# Mutations in an antibody Fv designed against dihydroneopterin aldolase

Target, dihydroneopterin aldolase from Rhodospirillales: MRIMDQKIILQRMVVDCQIGIHPHEKAGPQAITVDVTLGLSASLAAQNDDILTTVDYDQVWNGVHELVKARPYNLQETLCAAIAELCLALDNVDQVWVRTGKPDIYPDCESISYQLHALADAAAGS

Starting Fv, with heavy (HC) and light (LC) chains each numbered sequentially: VH: EVKLVESGGGLVKPGGSLKLSCAASGFTSIIISMSWVRQTADKRLEWVASIDLAGITFYSGSVKGRFTISRDIARNILYLQMSSLRSEDTAMYYCARLSVYDPDDNHWGQGTLVTVSS VL: DVVVTQTPLSLPVSLGDQASISCRSSEVHLDIDGDSVLEWYLQKPGQSPKLLIYKASNRFPGVPDRFSGSGSGTDFTLKISRVEAEDLGVYYCFDNYYNSPKFGGGTKLEIK

In silico complex, binder last:
């Protein structure tokens, strides 16, 4: 067996976030959805059923909750960028897909979402 | 063991520049936000600046336009570039993690002394 | 501009006394959960500040139960029910709002 692609997915986290520029959005938090897909390093392989050989996705879950509690946001783009930086700071994560959604904006839309795809910056700190 | 270690303090003349660094180590989670706090000789504490993971920065009115906070997330280093220094900027500068969401997240370094004097 | 006023500036006590320190912020600041962002710190000589109380009334882990925080809105109080020698130092309240955090002027707790 040859593994070509490995991902860890945190699917549809529901969190309270103060986000948006409209007066009703600035008055308090709203429920938003967060989806994170972690693209793992090609050399990563779980060995001997050992947690030290995989990615600690608890850090992603905890970090998302800390980010939304830390301050209000104006733009989903800013929150998504912060979540992407959180994920790319983990060992063995080479890329990330982050999507946030506001499910309660329009009655005939399921959600208004922003999504980004980010790669680890190979030139970071050079 | 969790450590925050500041460096780069020293004596500088008014109008001069100085860059402070803070190395963070021993944390088991990614640091969401980092801050600089300074203490003057009269023991007053003043928050100086903060930066988050998205690179969004906040500054006290006393330093805005003169100081720049930045971080290297991969190396876990916080910076403070200070320019147009004044005598009132003389203080002990602390690197701090001011979060209270996890009790172990609140940490302060030992500080680095900046003296602005003719 | 946030103003945080702390009283008294100096608090001489005898060991075993009750001590009370007041803090007033010019603004009501709450986190996303509706909790106060008001904190209390103690700085002992030669040390960096140490967190005692967060969200107005929660003791930080390892802080003795003789310390208690109270208040809401703009007015807050730190009480020490029975002062011990290890409690001496300078106390600060801190309005930890994300874009405008502000310390009080400090209160020196000292033996009279």
């Amino acid at each position: 067996m040859r593994i070509m692609d490995q991902k860890i997915i945190l699917q549809r986290m529901v969190v309270d976030c103060q986000i948006g520029i409209h007066p009703h959005e600035k008055a308090g938090p709203q429920a938003i959805t967060v989806d994170v897909t972690l693209g793992l390093s090609a050399s990563l392989a779980a060995q001997n059923d050992d947690i030290l050989t995989t990615v600690d996705y608890d850090q992603v879950w905890n970090g998302v909750h800390e980010l939304v509690k830390a301050r209000p946001y104006n733009l989903q783009e800013t929150l998504c960028a912060a979540i992407a930086e959180l994920c790319l700071a983990l060992d063995n994560v080479d890329q990330v897909w982050v999507r946030t959604g506001k499910p309660d904006i329009y009655p005939d839309c399921e959600s208004i979402s922003y999504q980004l795809h980010a790669l680890a910056d190979a030139a970071a700190g050079s | 063991e969790v450590k925050l270690v500041e460096s780069g303090g020293g004596l500088v003349k008014p109008g001069g520049s100085l860059k402070l660094s803070c190395a963070a180590s021993g944390f088991t989670s990614i640091i969401i936000s980092m801050s600089w706090v300074r203490q003057t000789a009269d023991k007053r504490l003043e928050w100086v600046a903060s930066i988050d993971l998205a690179g969004i920065t906040f500054y006290s009115g006393s330093v805005k336009g003169r100081f720049t906070i930045s971080r290297d997330i991969a190396r876990n280093i916080l910076y403070l570039q200070m320019s147009s220094l004044r005598s009132e900027d003389t203080a002990m500068y602390y690197c701090a993690r001011l979060s209270v969401y996890d009790p172990d997240d609140n940490h302060w370094g030992q500080g680095t002394l900046v003296t602005v004097s003719s | 501009d946030v103003v945080v006023t702390q009283t008294p500036l100096s608090l001489p006590v005898s060991l075993g006394d009750q001590a009370s320190i007041s803090c007033r912020s010019s603004e009501v600041h709450l986190d996303i959960d509706g909790d106060s962002v008001l904190e209390w710190y103690l700085q002992k000589p030669g040390q960096s500040p140490k967190l005692l109380i967060y969200k107005a009334s929660n003791r930080f882990p390892g802080v003795p139960d003789r310390f208690s925080g109270s208040g809401s809105g703009t007015d807050f109080t730190l009480k020490i029910s029975r002062v011990e020698a290890e409690d001496l130092g300078v106390y600060y309240c801190f309005d930890n709002y994300y874009n405008s955090p502000k310390f009080g002027g400090g209160t020196k707790l000292e033996i009279k």

All structures and binding changes described here were predicted by computation, not observed in experiments.

## HC Ala54 to Thr

HC Ala54, in CDR-H2, lay against target Ala82. Its mutation to Thr appeared to impair predicted binding greatly relative to the starting design, which remained the lead. Thr still touched Ala82, but contacts with target Thr78, Glu85 and Cys17 were lost elsewhere. The branched side chain probably needed more room than this helix surface allowed.

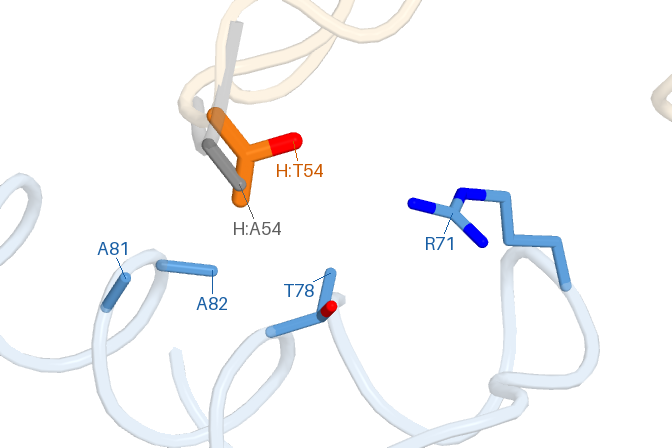
HC Ala54 to Thr beside target Thr78, Ala81 and Ala82, with the old side chain gray, the new one orange and target residues blue. Dashes in these pictures mark polar contacts in a single prediction; the text goes by what most predictions agree on, which may be fewer bonds.

## LC Ile32 to Val

LC Ile32, in CDR-L1, contacted target Cys17, Pro29 and Lys69. With Val in its place, the binder was predicted to bind about as well as the current lead, and the mutation was not kept. Val touched target Gln18, Lys69 and Arg71, while HC Arg97 gained a salt bridge to target Glu66. The new contacts may have offset those lost.

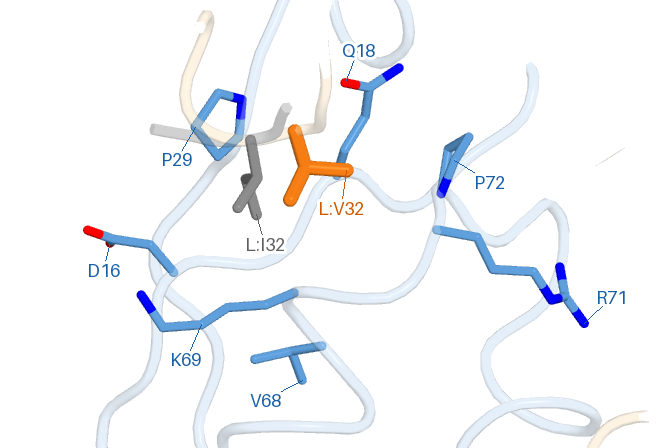
LC Ile32 to Val near target Gln18, Pro29, Lys69 and Arg71.

## HC Ala54 to Tyr, LC Ile32 to His and LC Tyr98 to Phe

This variant combined Tyr at HC Ala54 (against target Ala82), His at LC Ile32 (against target Cys17, Pro29 and Lys69) and Phe at LC Tyr98 (against target Arg71 and Pro72). Compared with the current lead, it showed a large loss of predicted affinity and was discarded. The complex could not be modelled reliably. Crowding at HC position 54 would fit the Thr result, but no single mutation could be blamed.

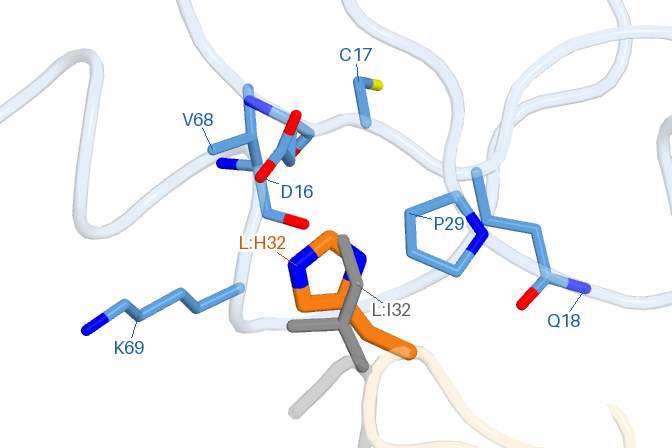
LC Ile32 to His near target Cys17, Pro29 and Lys69.

## LC Asp33 to Trp

LC Asp33 formed a salt bridge with target Lys69. With Trp there, computed affinity fell sharply, and the lead was unchanged. The indole rested on target Asp16 and Pro29, and several neighbouring contacts shifted. This nonpolar contact apparently could not replace the charge pair.

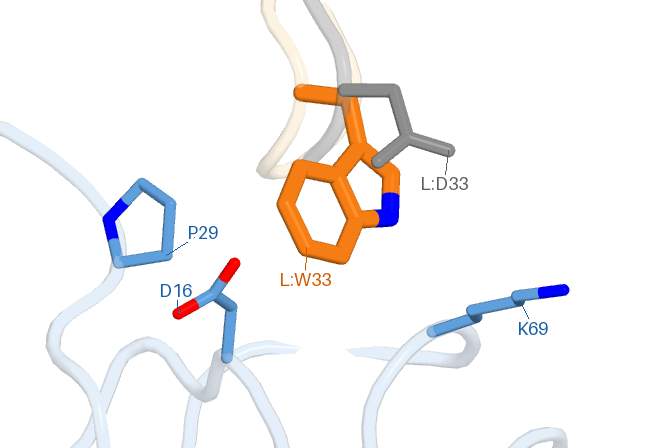
LC Asp33 to Trp with target Asp16, Pro29 and Lys69.

## HC Leu53 to Met

HC Leu53 sat against Ala82, Glu85 and Leu86 on a target helix. Mutation to Met appeared to impair modelled binding and was rejected. Met turned toward target Glu66 and Leu67, which HC Ile32 no longer touched, and HC Ile31 replaced HC Ile30 on target Leu86. The longer, more flexible side chain seemed to disturb the hydrophobic cluster.

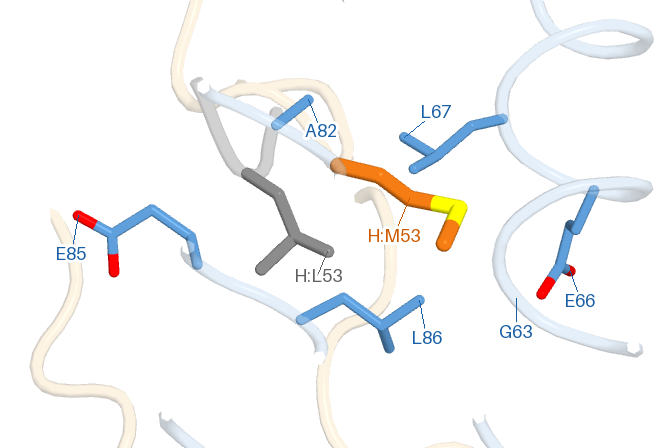
HC Leu53 to Met among target Glu66, Leu67, Ala82, Glu85 and Leu86.

## HC Phe58 to Asp

HC Phe58, in CDR-H2, leaned on target Arg71. With Asp in place, the binder was predicted to bind better, and this variant became the current lead. Asp formed a salt bridge with Arg71, and HC Tyr101 gained contact with target Asn62. A carboxylate probably suited the positive guanidinium group better than an aromatic ring did from this position.

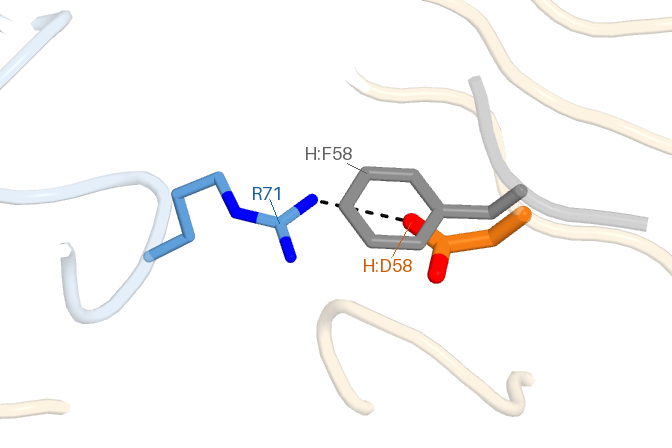
HC Phe58 to Asp beside target Arg71.

## LC Tyr98 to Arg

LC Tyr98, in CDR-L3, covered target Arg71 and Pro72. Compared with the current lead, the Arg variant showed a large loss of predicted affinity and was dropped. No dependable binding geometry emerged. Removing the ring and placing a positive charge near target Arg71 and Lys69 could both have contributed.

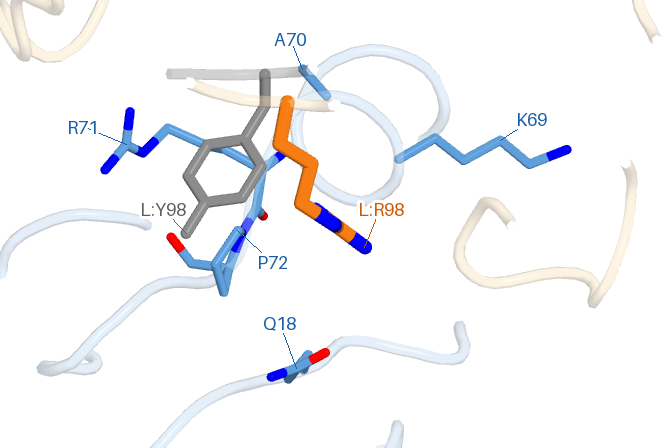
LC Tyr98 to Arg near target Lys69, Arg71 and Pro72.

## HC Ser33 to Val

HC Ser33, in CDR-H1, had no persistent contact with the target. With Val there, computed affinity rose, and the variant took over as lead, retaining HC Asp58. Val only grazed target Ala70. Elsewhere, HC Arg97 paired with target Glu66, and HC Leu53 left target Ala82. So little direct contact hardly explained the gain, which may have come from altered loop packing.

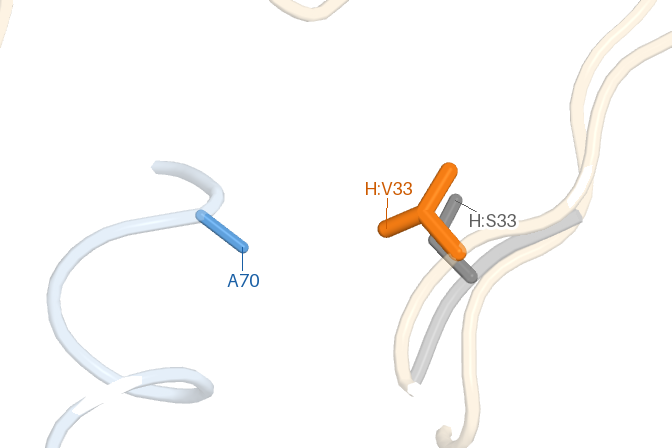
HC Ser33 to Val beside target Ala70.

## HC Asp52 to Glu, HC Leu53 to His and HC Ile56 to Trp

Three CDR-H2 residues were changed to Glu, His and Trp, respectively: HC Asp52, salt-bridged to target Arg71; HC Leu53, against target Leu67, Glu85 and Leu86; and HC Ile56, against target Arg71 and Thr78. Together the mutations appeared to impair predicted binding severely, and none was kept.

Glu preserved the salt bridge, and His kept the Leu contacts while hydrogen-bonding to the backbone of target Ala82. However, Trp lost target Thr78, and HC Asp58 lost its bridge to Arg71. Three larger side chains may have crowded the loop, although their effects were not separated.

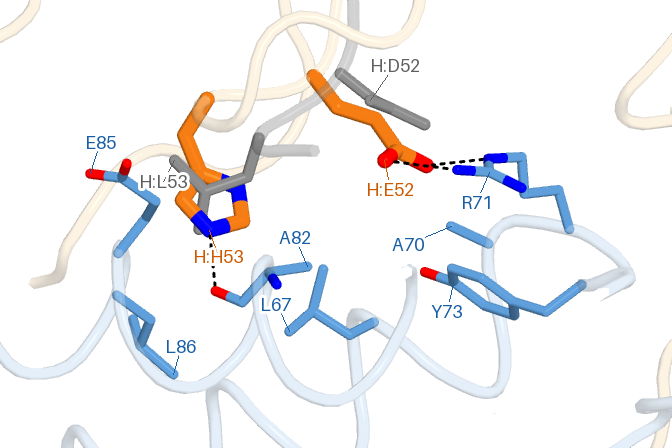
HC Leu53 to His and HC Asp52 to Glu with target Leu67, Arg71, Ala82, Glu85 and Leu86.

## HC Ile30 to Leu, HC Ile32 to Met and HC Tyr101 to Phe

HC Ile30 touched target Leu86, Ala89 and Leu90; HC Ile32 touched target Glu66 and Leu67; and HC Tyr101 touched target His65, Glu66 and Lys69. With Leu, Met and Phe in their respective places, the binder was expected to bind worse than the current lead, which was retained. Leu no longer reached Leu90, Met added target Gly63, and Phe kept the same partners. The HC Arg97 bridge to Glu66 also broke. A poorer CDR-H1 fit was one possible cause.

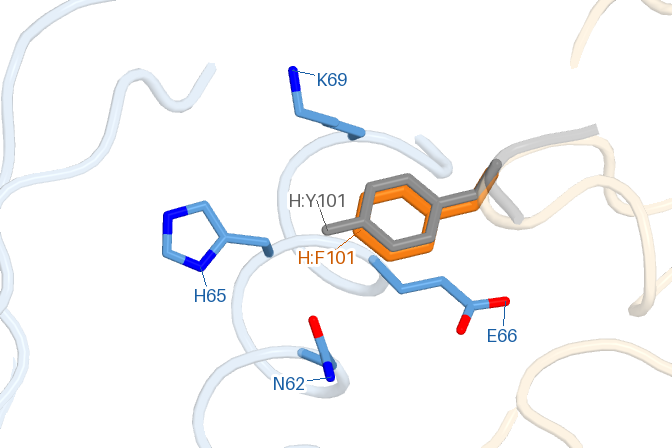
HC Tyr101 to Phe with target Asn62, His65, Glu66 and Lys69.

## HC Gly55 to Leu

HC Gly55 made no lasting contact with the target. Compared with the current lead, the Leu variant showed essentially no change in predicted affinity and was not adopted. Leu also failed to engage the target, so in this background it presumably added no useful buried surface.

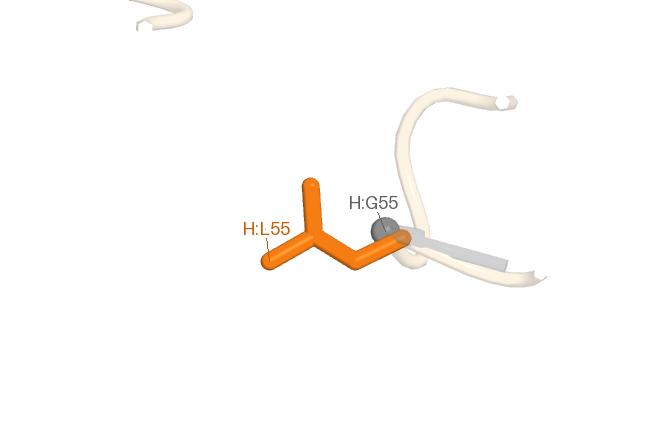
HC Gly55 to Leu, with no target residue close enough to be drawn.

## HC Ile32 to Leu

HC Ile32 rested on target Glu66 and Leu67. With Leu there, modelled affinity fell, and the lead stood. Leu touched the same residues, but HC Arg97 and HC Ser99 lost their polar bonds to Glu66, and HC Tyr101 lost target His65. The β-branched shape of Ile may have helped seat the neighbouring CDR-H3, consistent with the earlier variant containing Met here.

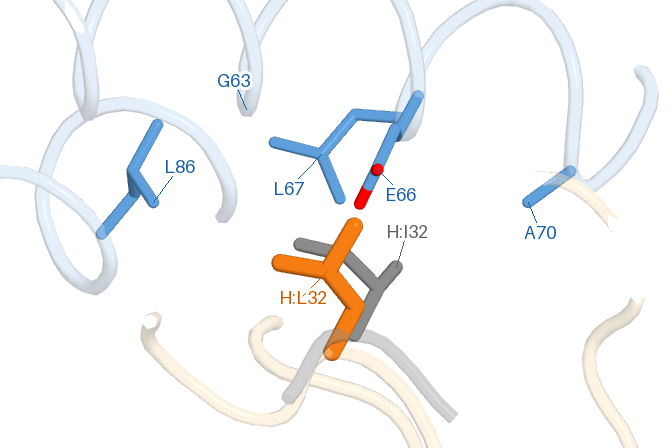
HC Ile32 to Leu near target Gly63, Glu66, Leu67 and Leu86.

## LC Tyr98 to Phe

The ring of LC Tyr98 lay over target Arg71 and Pro72. Mutation to Phe alone appeared to have little or no effect on predicted binding and was not carried forward. Phe kept both contacts. Together with the Arg result, this suggested that the ring mattered and the hydroxyl was dispensable.

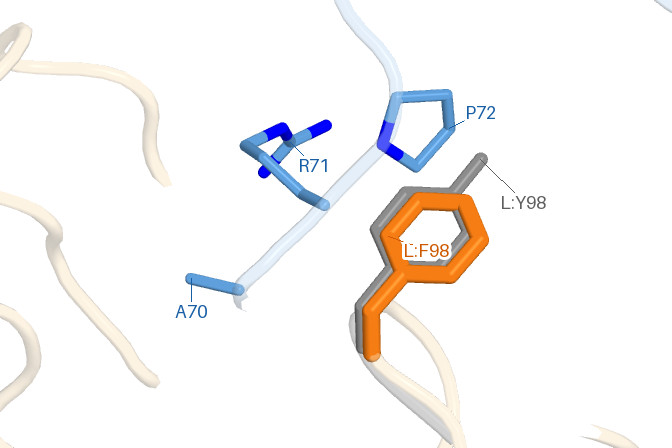
LC Tyr98 to Phe with target Ala70, Arg71 and Pro72.

## HC Ser29 to Lys, HC Asp52 to Ile and LC Tyr98 to Phe

HC Ser29 brushed target Gln59, HC Asp52 paired with target Arg71, and LC Tyr98 contacted target Arg71 and Pro72. With Lys, Ile and Phe in their respective places, the binder was predicted to bind about as well as the current lead, which it did not replace. Lys formed a salt bridge with target Glu66, Ile lay against target Arg71 and Tyr73, and Phe kept both contacts. Losing the Asp52 charge may have been tolerated because HC Asp58 still paired with Arg71.

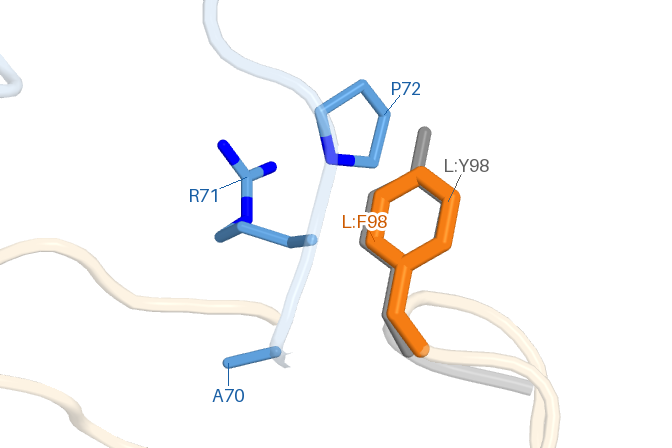
LC Tyr98 to Phe, from this triple variant, with target Ala70, Arg71 and Pro72.

## HC Asp52 to Ile, HC Gly55 to Leu and LC Tyr98 to Phe

This variant placed Ile at HC Asp52 (paired with target Arg71), Leu at HC Gly55 (without a stable contact) and Phe at LC Tyr98 (on target Arg71 and Pro72). Compared with the current lead, it showed a gain in predicted affinity, and all three mutations were kept.

Ile rested against Arg71, Phe held its contacts, and Leu now reached target Ala81 and Ala82. HC Leu53 regained Ala82, and HC Ser29 and HC Ile30 engaged target Gln59, although the HC Arg97 bridge to target Glu66 was lost. Since Leu55 and Phe98 had each been neutral alone, the combination may have reseated CDR-H2 on the helix. Ile52 was never tested alone.

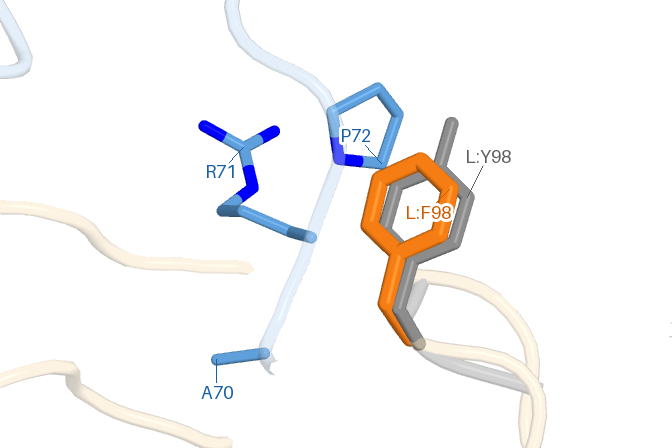
LC Tyr98 to Phe, from the variant also carrying HC Ile52 and HC Leu55, with target Ala70, Arg71 and Pro72.

## Final design and the preferences of the target

The best design carried HC Ser33 to Val, HC Asp52 to Ile, HC Gly55 to Leu, HC Phe58 to Asp and LC Tyr98 to Phe. It was predicted to bind far better than the starting Fv, with a confidently modelled interface.

Final sequence: VH: EVKLVESGGGLVKPGGSLKLSCAASGFTSIIIVMSWVRQTADKRLEWVASIILALITDYSGSVKGRFTISRDIARNILYLQMSSLRSEDTAMYYCARLSVYDPDDNHWGQGTLVTVSS VL: DVVVTQTPLSLPVSLGDQASISCRSSEVHLDIDGDSVLEWYLQKPGQSPKLLIYKASNRFPGVPDRFSGSGSGTDFTLKISRVEAEDLGVYYCFDNYFNSPKFGGGTKLEIK

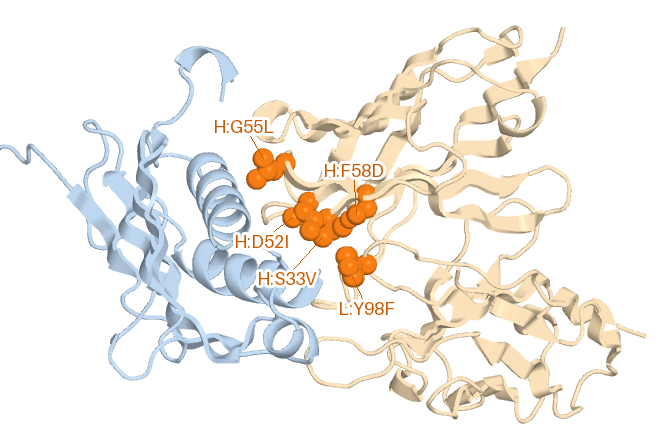
The whole final complex, with the target pale blue, the binder pale orange and side chains that differ from the start as orange spheres.

The predictions favored acidic partners for two basic target residues: HC Asp58 for Arg71 and LC Asp33 for Lys69. Around Arg71, they also accommodated nonpolar side chains, with Ile at HC positions 52 and 56 and either Tyr or Phe at LC position 98.

On the target helices, the predictions favored aliphatic residues of particular shapes: HC Ile32 on Glu66 and Leu67, HC Leu53 on Leu67, Ala82, Glu85 and Leu86, and a small Ala at HC position 54. HC Val33 helped near target Ala70, whereas HC Leu55 reached target Ala81 and Ala82 only in combination. HC Ile30 on target Leu86, Ala89 and Leu90, and HC Tyr101 on target His65, Glu66 and Lys69, were retained but never varied singly.

The predictions argued against enlarging HC Ala54, putting Arg at LC position 98, trading the Lys69 salt bridge for a bulky ring, and assuming that Ile, Leu and Met were interchangeable at HC positions 32 and 53.